A lone tyrosine is the only aromatic residue in the largely helical site considered here. The target is a *Proteiniclasticum* protein annotated as a cAMP-binding domain of CRP or a regulatory subunit of cAMP-dependent protein kinases. All structures and outcomes are computed, and none rests on a binding measurement.

Target: MPNSRKKLHREVSSDFLMRLPIFHGMSENEVLQFISSVHGYYASFDKGEFIGREGEMISGIGVLLNGMASVFKENAAGERHRMAVLNPGDIFGEVAVYTGEHWTASVMAEEPSSVLILPRPQLLHLNDSSGASAVFQINMVKLISRKALKLNQKLEILSMRSLRRKLIRLFQIERKSQKQNPLILPMNREELAEYLQVSRPALSRELTNMKQDRLIDFSRNKFYISDQLAEME

Starting 82-residue minibinder: MKKIKKKRKRTHEVTLKALEKILETLVEFFEKNKDNPKIKKAIKELLKEVKEKMKKAKDEGINKKFIKKAIKLIKRAEKLLK

Structure prediction before any mutation:
Amino acid sequence: MPNSRKKLHREVSSDFLMRLPIFHGMSENEVLQFISSVHGYYASFDKGEFIGREGEMISGIGVLLNGMASVFKENAAGERHRMAVLNPGDIFGEVAVYTGEHWTASVMAEEPSSVLILPRPQLLHLNDSSGASAVFQINMVKLISRKALKLNQKLEILSMRSLRRKLIRLFQIERKSQKQNPLILPMNREELAEYLQVSRPALSRELTNMKQDRLIDFSRNKFYISDQLAEME
Amino acid sequence: MKKIKKKRKRTHEVTLKALEKILETLVEFFEKNKDNPKIKKAIKELLKEVKEKMKKAKDEGINKKFIKKAIKLIKRAEKLLK
Repeated sequence: MPNSRKKLHREVSSDFLMRLPIFHGMSENEVLQFISSVHGYYASFDKGEFIGREGEMISGIGVLLNGMASVFKENAAGERHRMAVLNPGDIFGEVAVYTGEHWTASVMAEEPSSVLILPRPQLLHLNDSSGASAVFQINMVKLISRKALKLNQKLEILSMRSLRRKLIRLFQIERKSQKQNPLILPMNREELAEYLQVSRPALSRELTNMKQDRLIDFSRNKFYISDQLAEME
Repeated sequence: MKKIKKKRKRTHEVTLKALEKILETLVEFFEKNKDNPKIKKAIKELLKEVKEKMKKAKDEGINKKFIKKAIKLIKRAEKLLK
């Protein structure tokens, strides 16, 4: 039997809620009424507690309000493979809710955390008392479509045959998206190596080689992309 | 190597399935509420957003089967504006 988890009857600042992408374009009253209409609830988690456990039925969409959480999978030996870190404002479980799946990964609080849960049954059968349901659903379409595009881009990058080609494609995508040069990667070297599935030393060596070949210049997470690189196939 | 690429491709496919489901749910919601002025505004916003994203999806080679399904859902929503 799972450990009982008490629901907390705490209100979170409406200013914070209104800034969340899932509530974009909604007034304060619309946000509060929507959360109530779908029977949204707040829950607190101590460090090390599971917010959702792989293989269990998904309760709903989660929104991290405070604290920090990690998303990971465990193998049969109990080894954890971290897939993501969740910060305040991040949502999770949104894909599984709409596909009817169980949690495909575990979500664990890495420090004392609070979460807004939007229950799955109500999300699938939305009622419209103010039009807020339509706005929320449009915001979810925007969120999930951006996620799908990002996943497709990552698949393309990882399909490249060499580290240099992975980097070229990444830089081309980022330059097009950011529309600036130098571009700013939202990843440090360790994170970039993990994203590209290479060792940090191999990444550093290749970046240096590309700089020597005048394809890029860089300082920390700032990257100047040559016109030659931008036009490469 | 092969298993990692297969898991990521499956994750992408599940994400597209979720997107298809919420688009379908949203269009059905619009059809049930077609006379509400707020719904017509929401339909117009959806059409603008989805058409822009669909162009990007085609350019980036996202699953053609999903693209066709999404287009059909968009056309259903467009009929509600007439």

Each candidate modifies the template, the best design so far. Substitutions always concern the binder, and residues numbered above 82 always belong to the target.

## Candidate 1

With arginine in place of Phe29, phenylalanine in place of Leu46 and valine in place of Ile62, this candidate scores below the template. Arg29 forms a salt bridge with target Asp128 and several hydrogen bonds, but gives up the ring's contact with Ala134. The shorter Val62 loses Leu149. The new polar bonds may not repay the lost nonpolar packing.

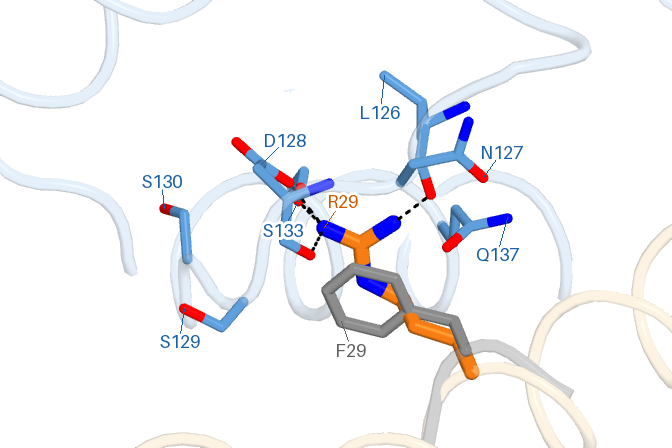
Arginine in place of Phe29 near target Asp128 and Ser133, with the old side chain gray, the new one orange and target residues blue. Dashes in these pictures mark polar contacts in a single prediction; the text goes by what most predictions agree on, which may be fewer bonds.

## Candidate 2

Glutamate in place of both Ile4 and Ala18, tyrosine in place of Glu45 and arginine in place of Glu49 are predicted to diminish binding sharply. No reliable complex emerges. Ala18 normally rests against target Val95, where a larger, charged group plausibly fits poorly.

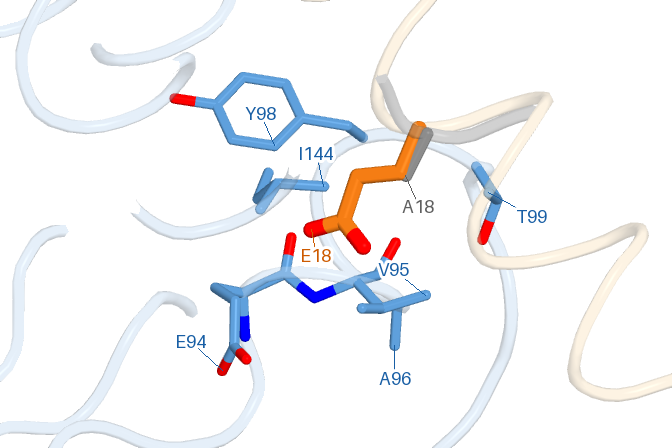
Glutamate in place of Ala18, overlaid on the earlier pose near target Val95 and Tyr98.

## Candidate 3

Alanine in place of Val14, phenylalanine in place of Ala18, lysine in place of Leu46 and methionine in place of Glu49 score far below the template. The binder's placement becomes uncertain. A ring at 18 may crowd target Val95, while Lys46 puts charge where leucine met nonpolar Ile138.

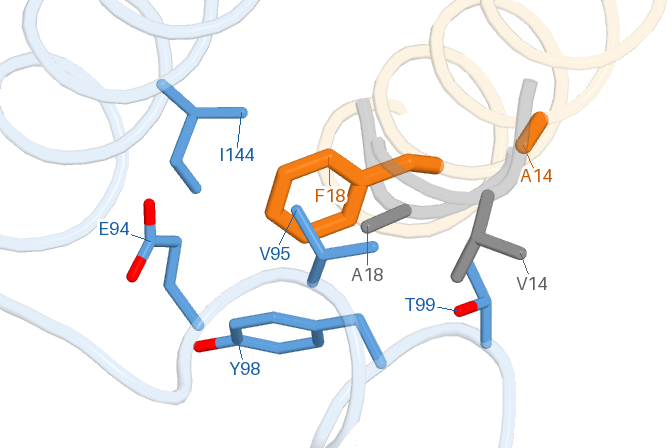
Phenylalanine in place of Ala18 and alanine in place of Val14, near target Val95 and Thr99.

## Candidate 4

A weaker binder is expected from arginine in place of Lys38, glutamate in place of Lys53, alanine in place of Glu60 and valine in place of Ile62. Glu53 gains a salt bridge to target Arg146, but the one between binder Glu45 and Lys142 disappears. Ala60 cannot hydrogen-bond to Gln153 as glutamate did, and Val62 again loses Leu149.

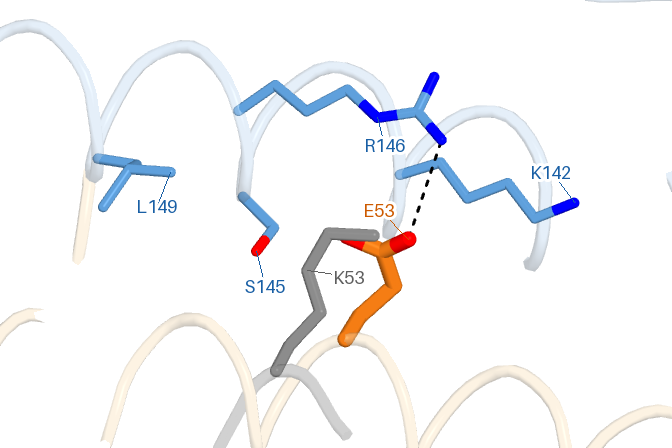
Glutamate in place of Lys53, near target Lys142 and Arg146.

## Candidate 5

This candidate has lysine in place of Ala18, proline in place of Ile22, tryptophan in place of Leu26 and phenylalanine in place of Glu60, and scores far below the template. Its docking is unresolved. Ile22 normally fits against target Tyr98, Met140 and Val141. Proline, lacking a backbone amide hydrogen, probably disrupts the first helix there.

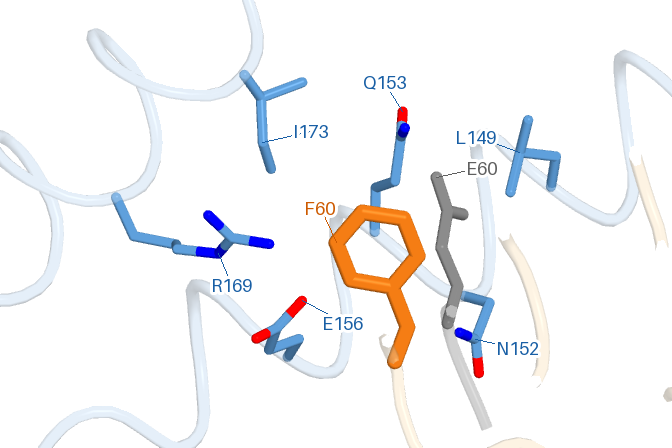
Phenylalanine in place of Glu60, near target Asn152 and Gln153.

## Candidate 6

Phenylalanine in place of Leu23, glutamate in place of Phe29 and aspartate in place of Glu60 are predicted to diminish binding. Phe23 keeps the contact with target Val141. Glu29 hydrogen-bonds to Ser133 and Gln137 but brings negative charge close to Asp128. The shorter Asp60 loses the bonds to Asn152 and Gln153.

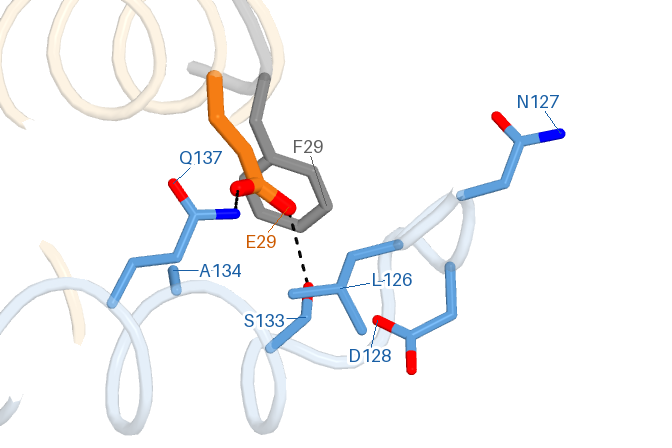
Glutamate in place of Phe29, near target Asp128, Ser133 and Gln137.

## Candidate 7

Leucine in place of both Ile4 and Lys7, phenylalanine in place of Leu19 and valine in place of Ile62 give a candidate that scores below the template. Leu7 gains target Lys73 and Met83. However, Phe19 loses Ile144, neighbouring Leu23 loses Val141, and Val62 lacks Leu149. The rigid ring may fit the central nonpolar patch less well than leucine.

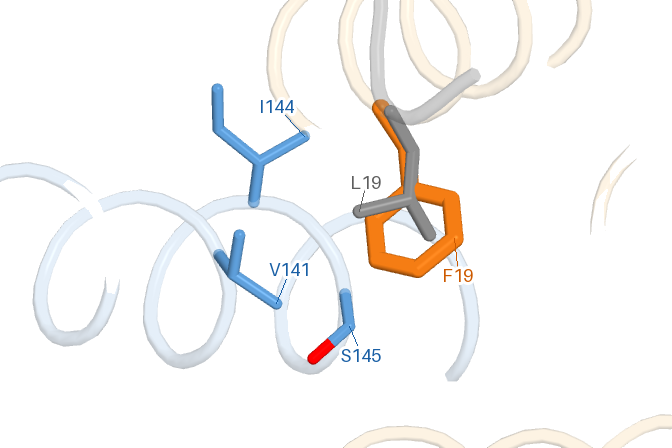
Phenylalanine in place of Leu19, near target Val141, Ile144 and Ser145.

## Candidate 8

With tyrosine in place of both Ile4 and Glu49, asparagine in place of Thr25 and lysine in place of Asp59, a stronger binder is expected. Tyr4 lies against target Gln197, which isoleucine only grazed. Tyr49 keeps the contact with Lys142 and adds a hydrogen bond to Ser145. Asn25 and Lys59 make little or no contact, so the tyrosines are the likelier contributors. All four substitutions enter the template.

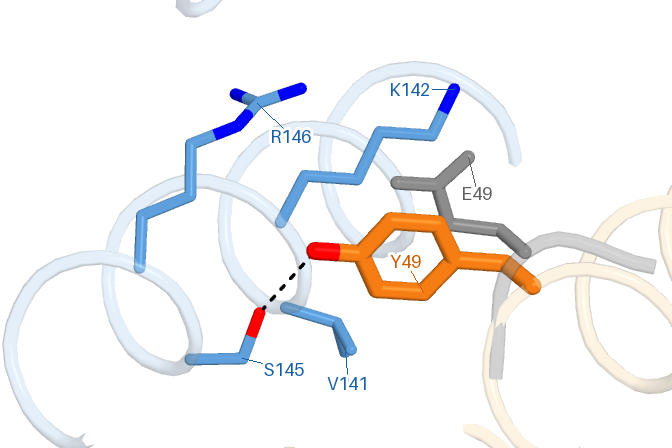
Tyrosine in place of Glu49, near target Lys142 and Ser145.

## Candidate 9

Methionine in place of Ile39, isoleucine in place of Leu46 and aspartate in place of Ala57 score far below the new template. Met39 settles against target Ala134 and Ile46 against Ile138 and Val141, while binder Leu26 loses Ile138. These contacts do not readily explain so large a drop.

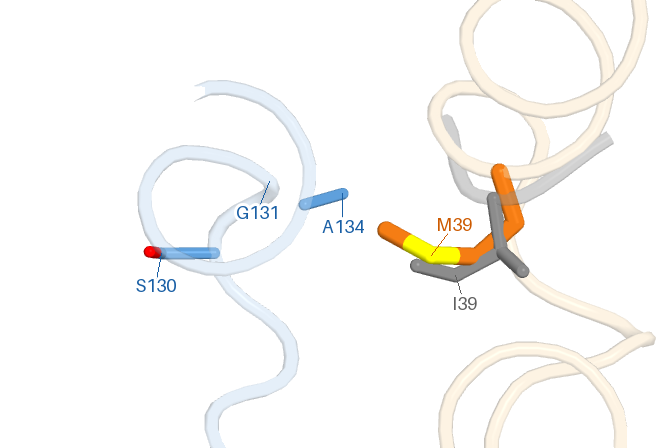
Methionine in place of Ile39, near target Gly131 and Ala134.

## Candidate 10

A much weaker binder is expected with methionine in place of Lys5, histidine in place of Leu16 and lysine in place of Ala18. The prediction offers no dependable arrangement. Lys5 and Leu16 only skim the target, so suspicion falls again on a large residue facing Val95.

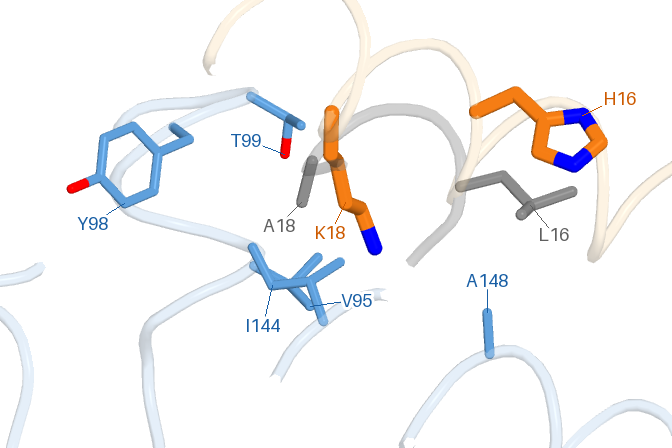
Lysine in place of Ala18 and histidine in place of Leu16, near target Val95 and Ala148.

## Candidate 11

Histidine in place of both Tyr4 and Ile39, with tryptophan in place of Glu45, scores about level with the template, which is retained. His4 loses target Gln197, while His39 gains a hydrogen bond to Asp128. Trp45 keeps Ile138 and replaces the Lys142 salt bridge with packing. Gains and losses may cancel.

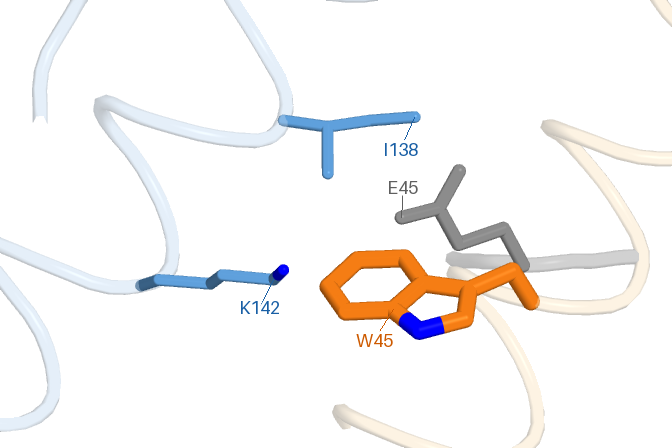
Tryptophan in place of Glu45, near target Ile138 and Lys142.

## Candidate 12

Lysine in place of Arg8, histidine in place of Asn33 and tyrosine in place of Glu45 are predicted to boost binding. Lys8 remains near the like charge of target Lys154 but covers less surface than arginine. This perhaps makes room for binder Tyr4, which now hydrogen-bonds to Lys154 and meets Leu158. His33 adds a contact with Ser129. Tyr45 keeps Ile138 and exchanges the Lys142 salt bridge for a hydrogen bond. All three are carried forward.

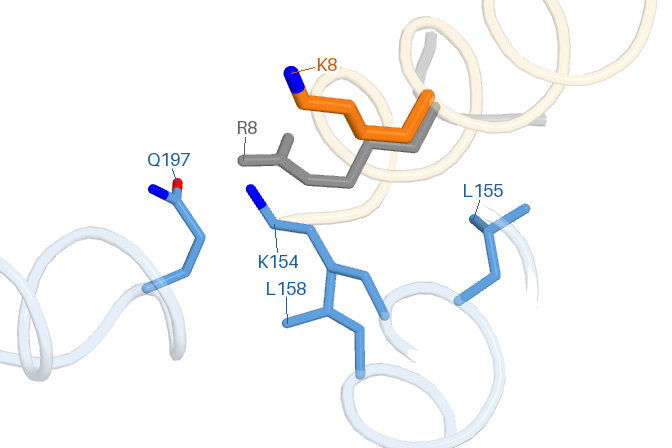
Lysine in place of Arg8, near target Lys154, Leu155 and Leu158.

## Candidate 13

Phenylalanine in place of Leu23, tyrosine in place of Leu26, and leucine in place of both Ala42 and Tyr45 are predicted to diminish binding greatly. The complex is poorly defined. Three side chains grow around target Ile138 and Val141, suggesting crowding, and Leu45 cannot hydrogen-bond to Lys142.

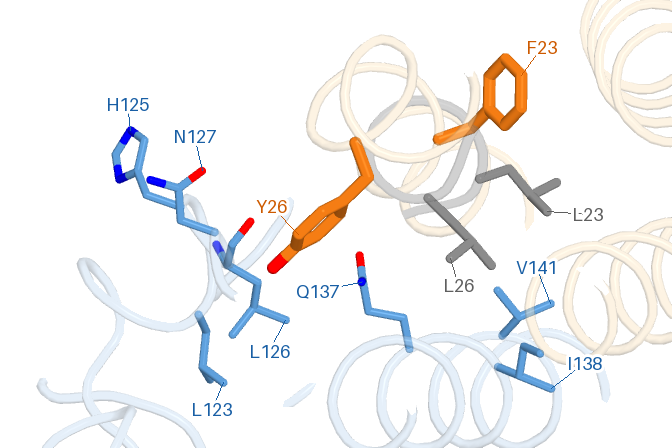
Tyrosine in place of Leu26 and phenylalanine in place of Leu23, overlaid on the earlier pose near target Gln137, Ile138 and Val141.

## Candidate 14

Carrying tryptophan in place of His12, arginine in place of Leu26, leucine in place of Ile39 and isoleucine in place of Glu60, this candidate scores far below the template. The binder shifts on the target. Trp12 keeps only Asn152, losing the hydrogen bond to the Ala148 backbone and the contacts with Leu151 and Leu155. Arg26 pairs with Asp128 but leaves Ile138, and Ile60 makes no lasting contact.

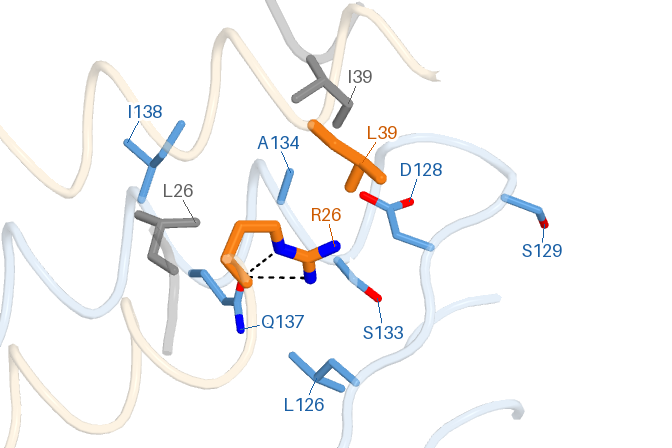
Arginine in place of Leu26 and leucine in place of Ile39, near target Asp128, Gln137 and Ile138.

## Candidate 15

Alanine in place of Leu19, lysine in place of Leu26, glycine in place of Ala57 and glutamine in place of Glu60 yield what is expected to be a far weaker binder. No trustworthy binding mode is found. Alanine probably leaves a gap over target Val141 and Ile144, and lysine brings charge to the position facing Ile138.

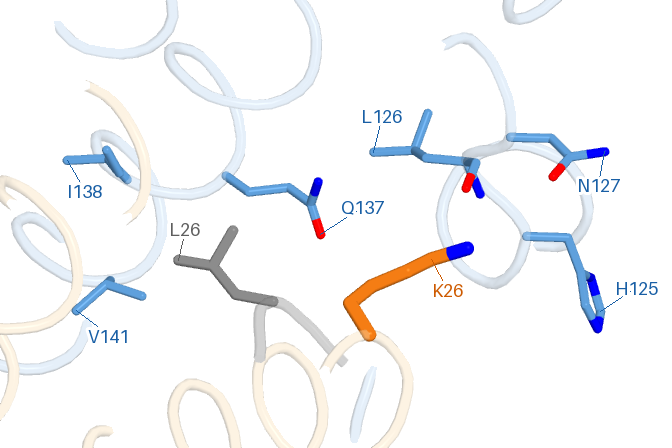
Lysine in place of Leu26, overlaid on the earlier pose near target Gln137 and Ile138.

## Candidate 16

Serine in place of Val14, phenylalanine in place of Ala18, aspartate in place of Lys21 and lysine in place of Ile22 score far below the template. The binder cannot be positioned with confidence. The original residues cover target Val95, Tyr98, Thr99, Met140 and Val141, a mostly nonpolar surface that likely resists both the new charges and bulk at 18.

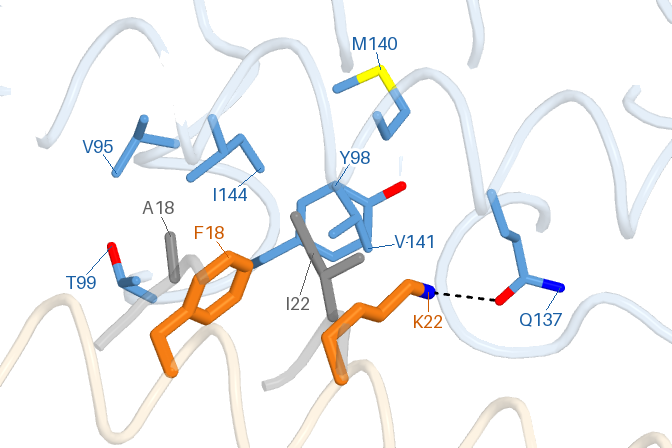
Lysine in place of Ile22 and phenylalanine in place of Ala18, near target Val95, Tyr98 and Met140.

## Final design and target preferences

Candidate 12, which includes the substitutions of candidate 8, is the best design. It scores far above the start, with a confidently predicted interface.

Final sequence: MKKYKKKKKRTHEVTLKALEKILENLVEFFEKHKDNPKIKKAIKYLLKYVKEKMKKAKKEGINKKFIKKAIKLIKRAEKLLK

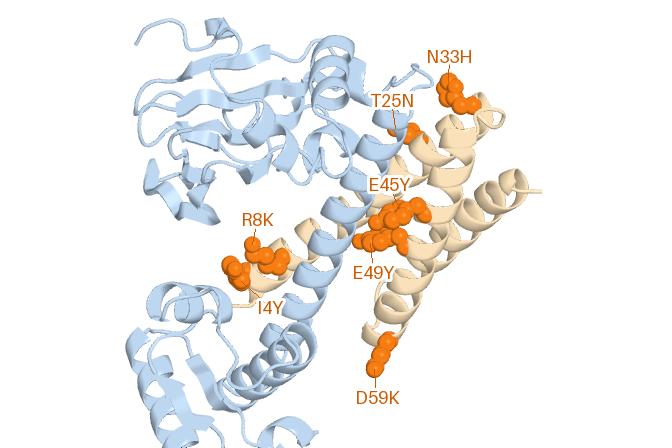
The final complex, with the target pale blue, the binder pale orange and side chains that differ from the start as orange spheres.

The predictions favor an aliphatic centre on the binder's first helix: small Ala18 against target Val95, with Leu19, Ile22, Leu23 and Leu26 covering Tyr98, Ile138, Met140, Val141 and Ile144. Around it, they favor Phe29 against Ala134, His12 bonded to the Ala148 backbone, Glu60 reaching Gln153, and Ile62 reaching Leu149. At the edges, they favor tyrosines at 4, 45 and 49, which combine packing with hydrogen bonds to Lys154, Lys142 and Ser145.

They disfavor enlarging position 18, placing charge or bulky rings at 26, putting proline or lysine at 22, shortening 62, and trading nonpolar contacts for salt bridges. Because every candidate combines substitutions, each of these preferences remains an inference.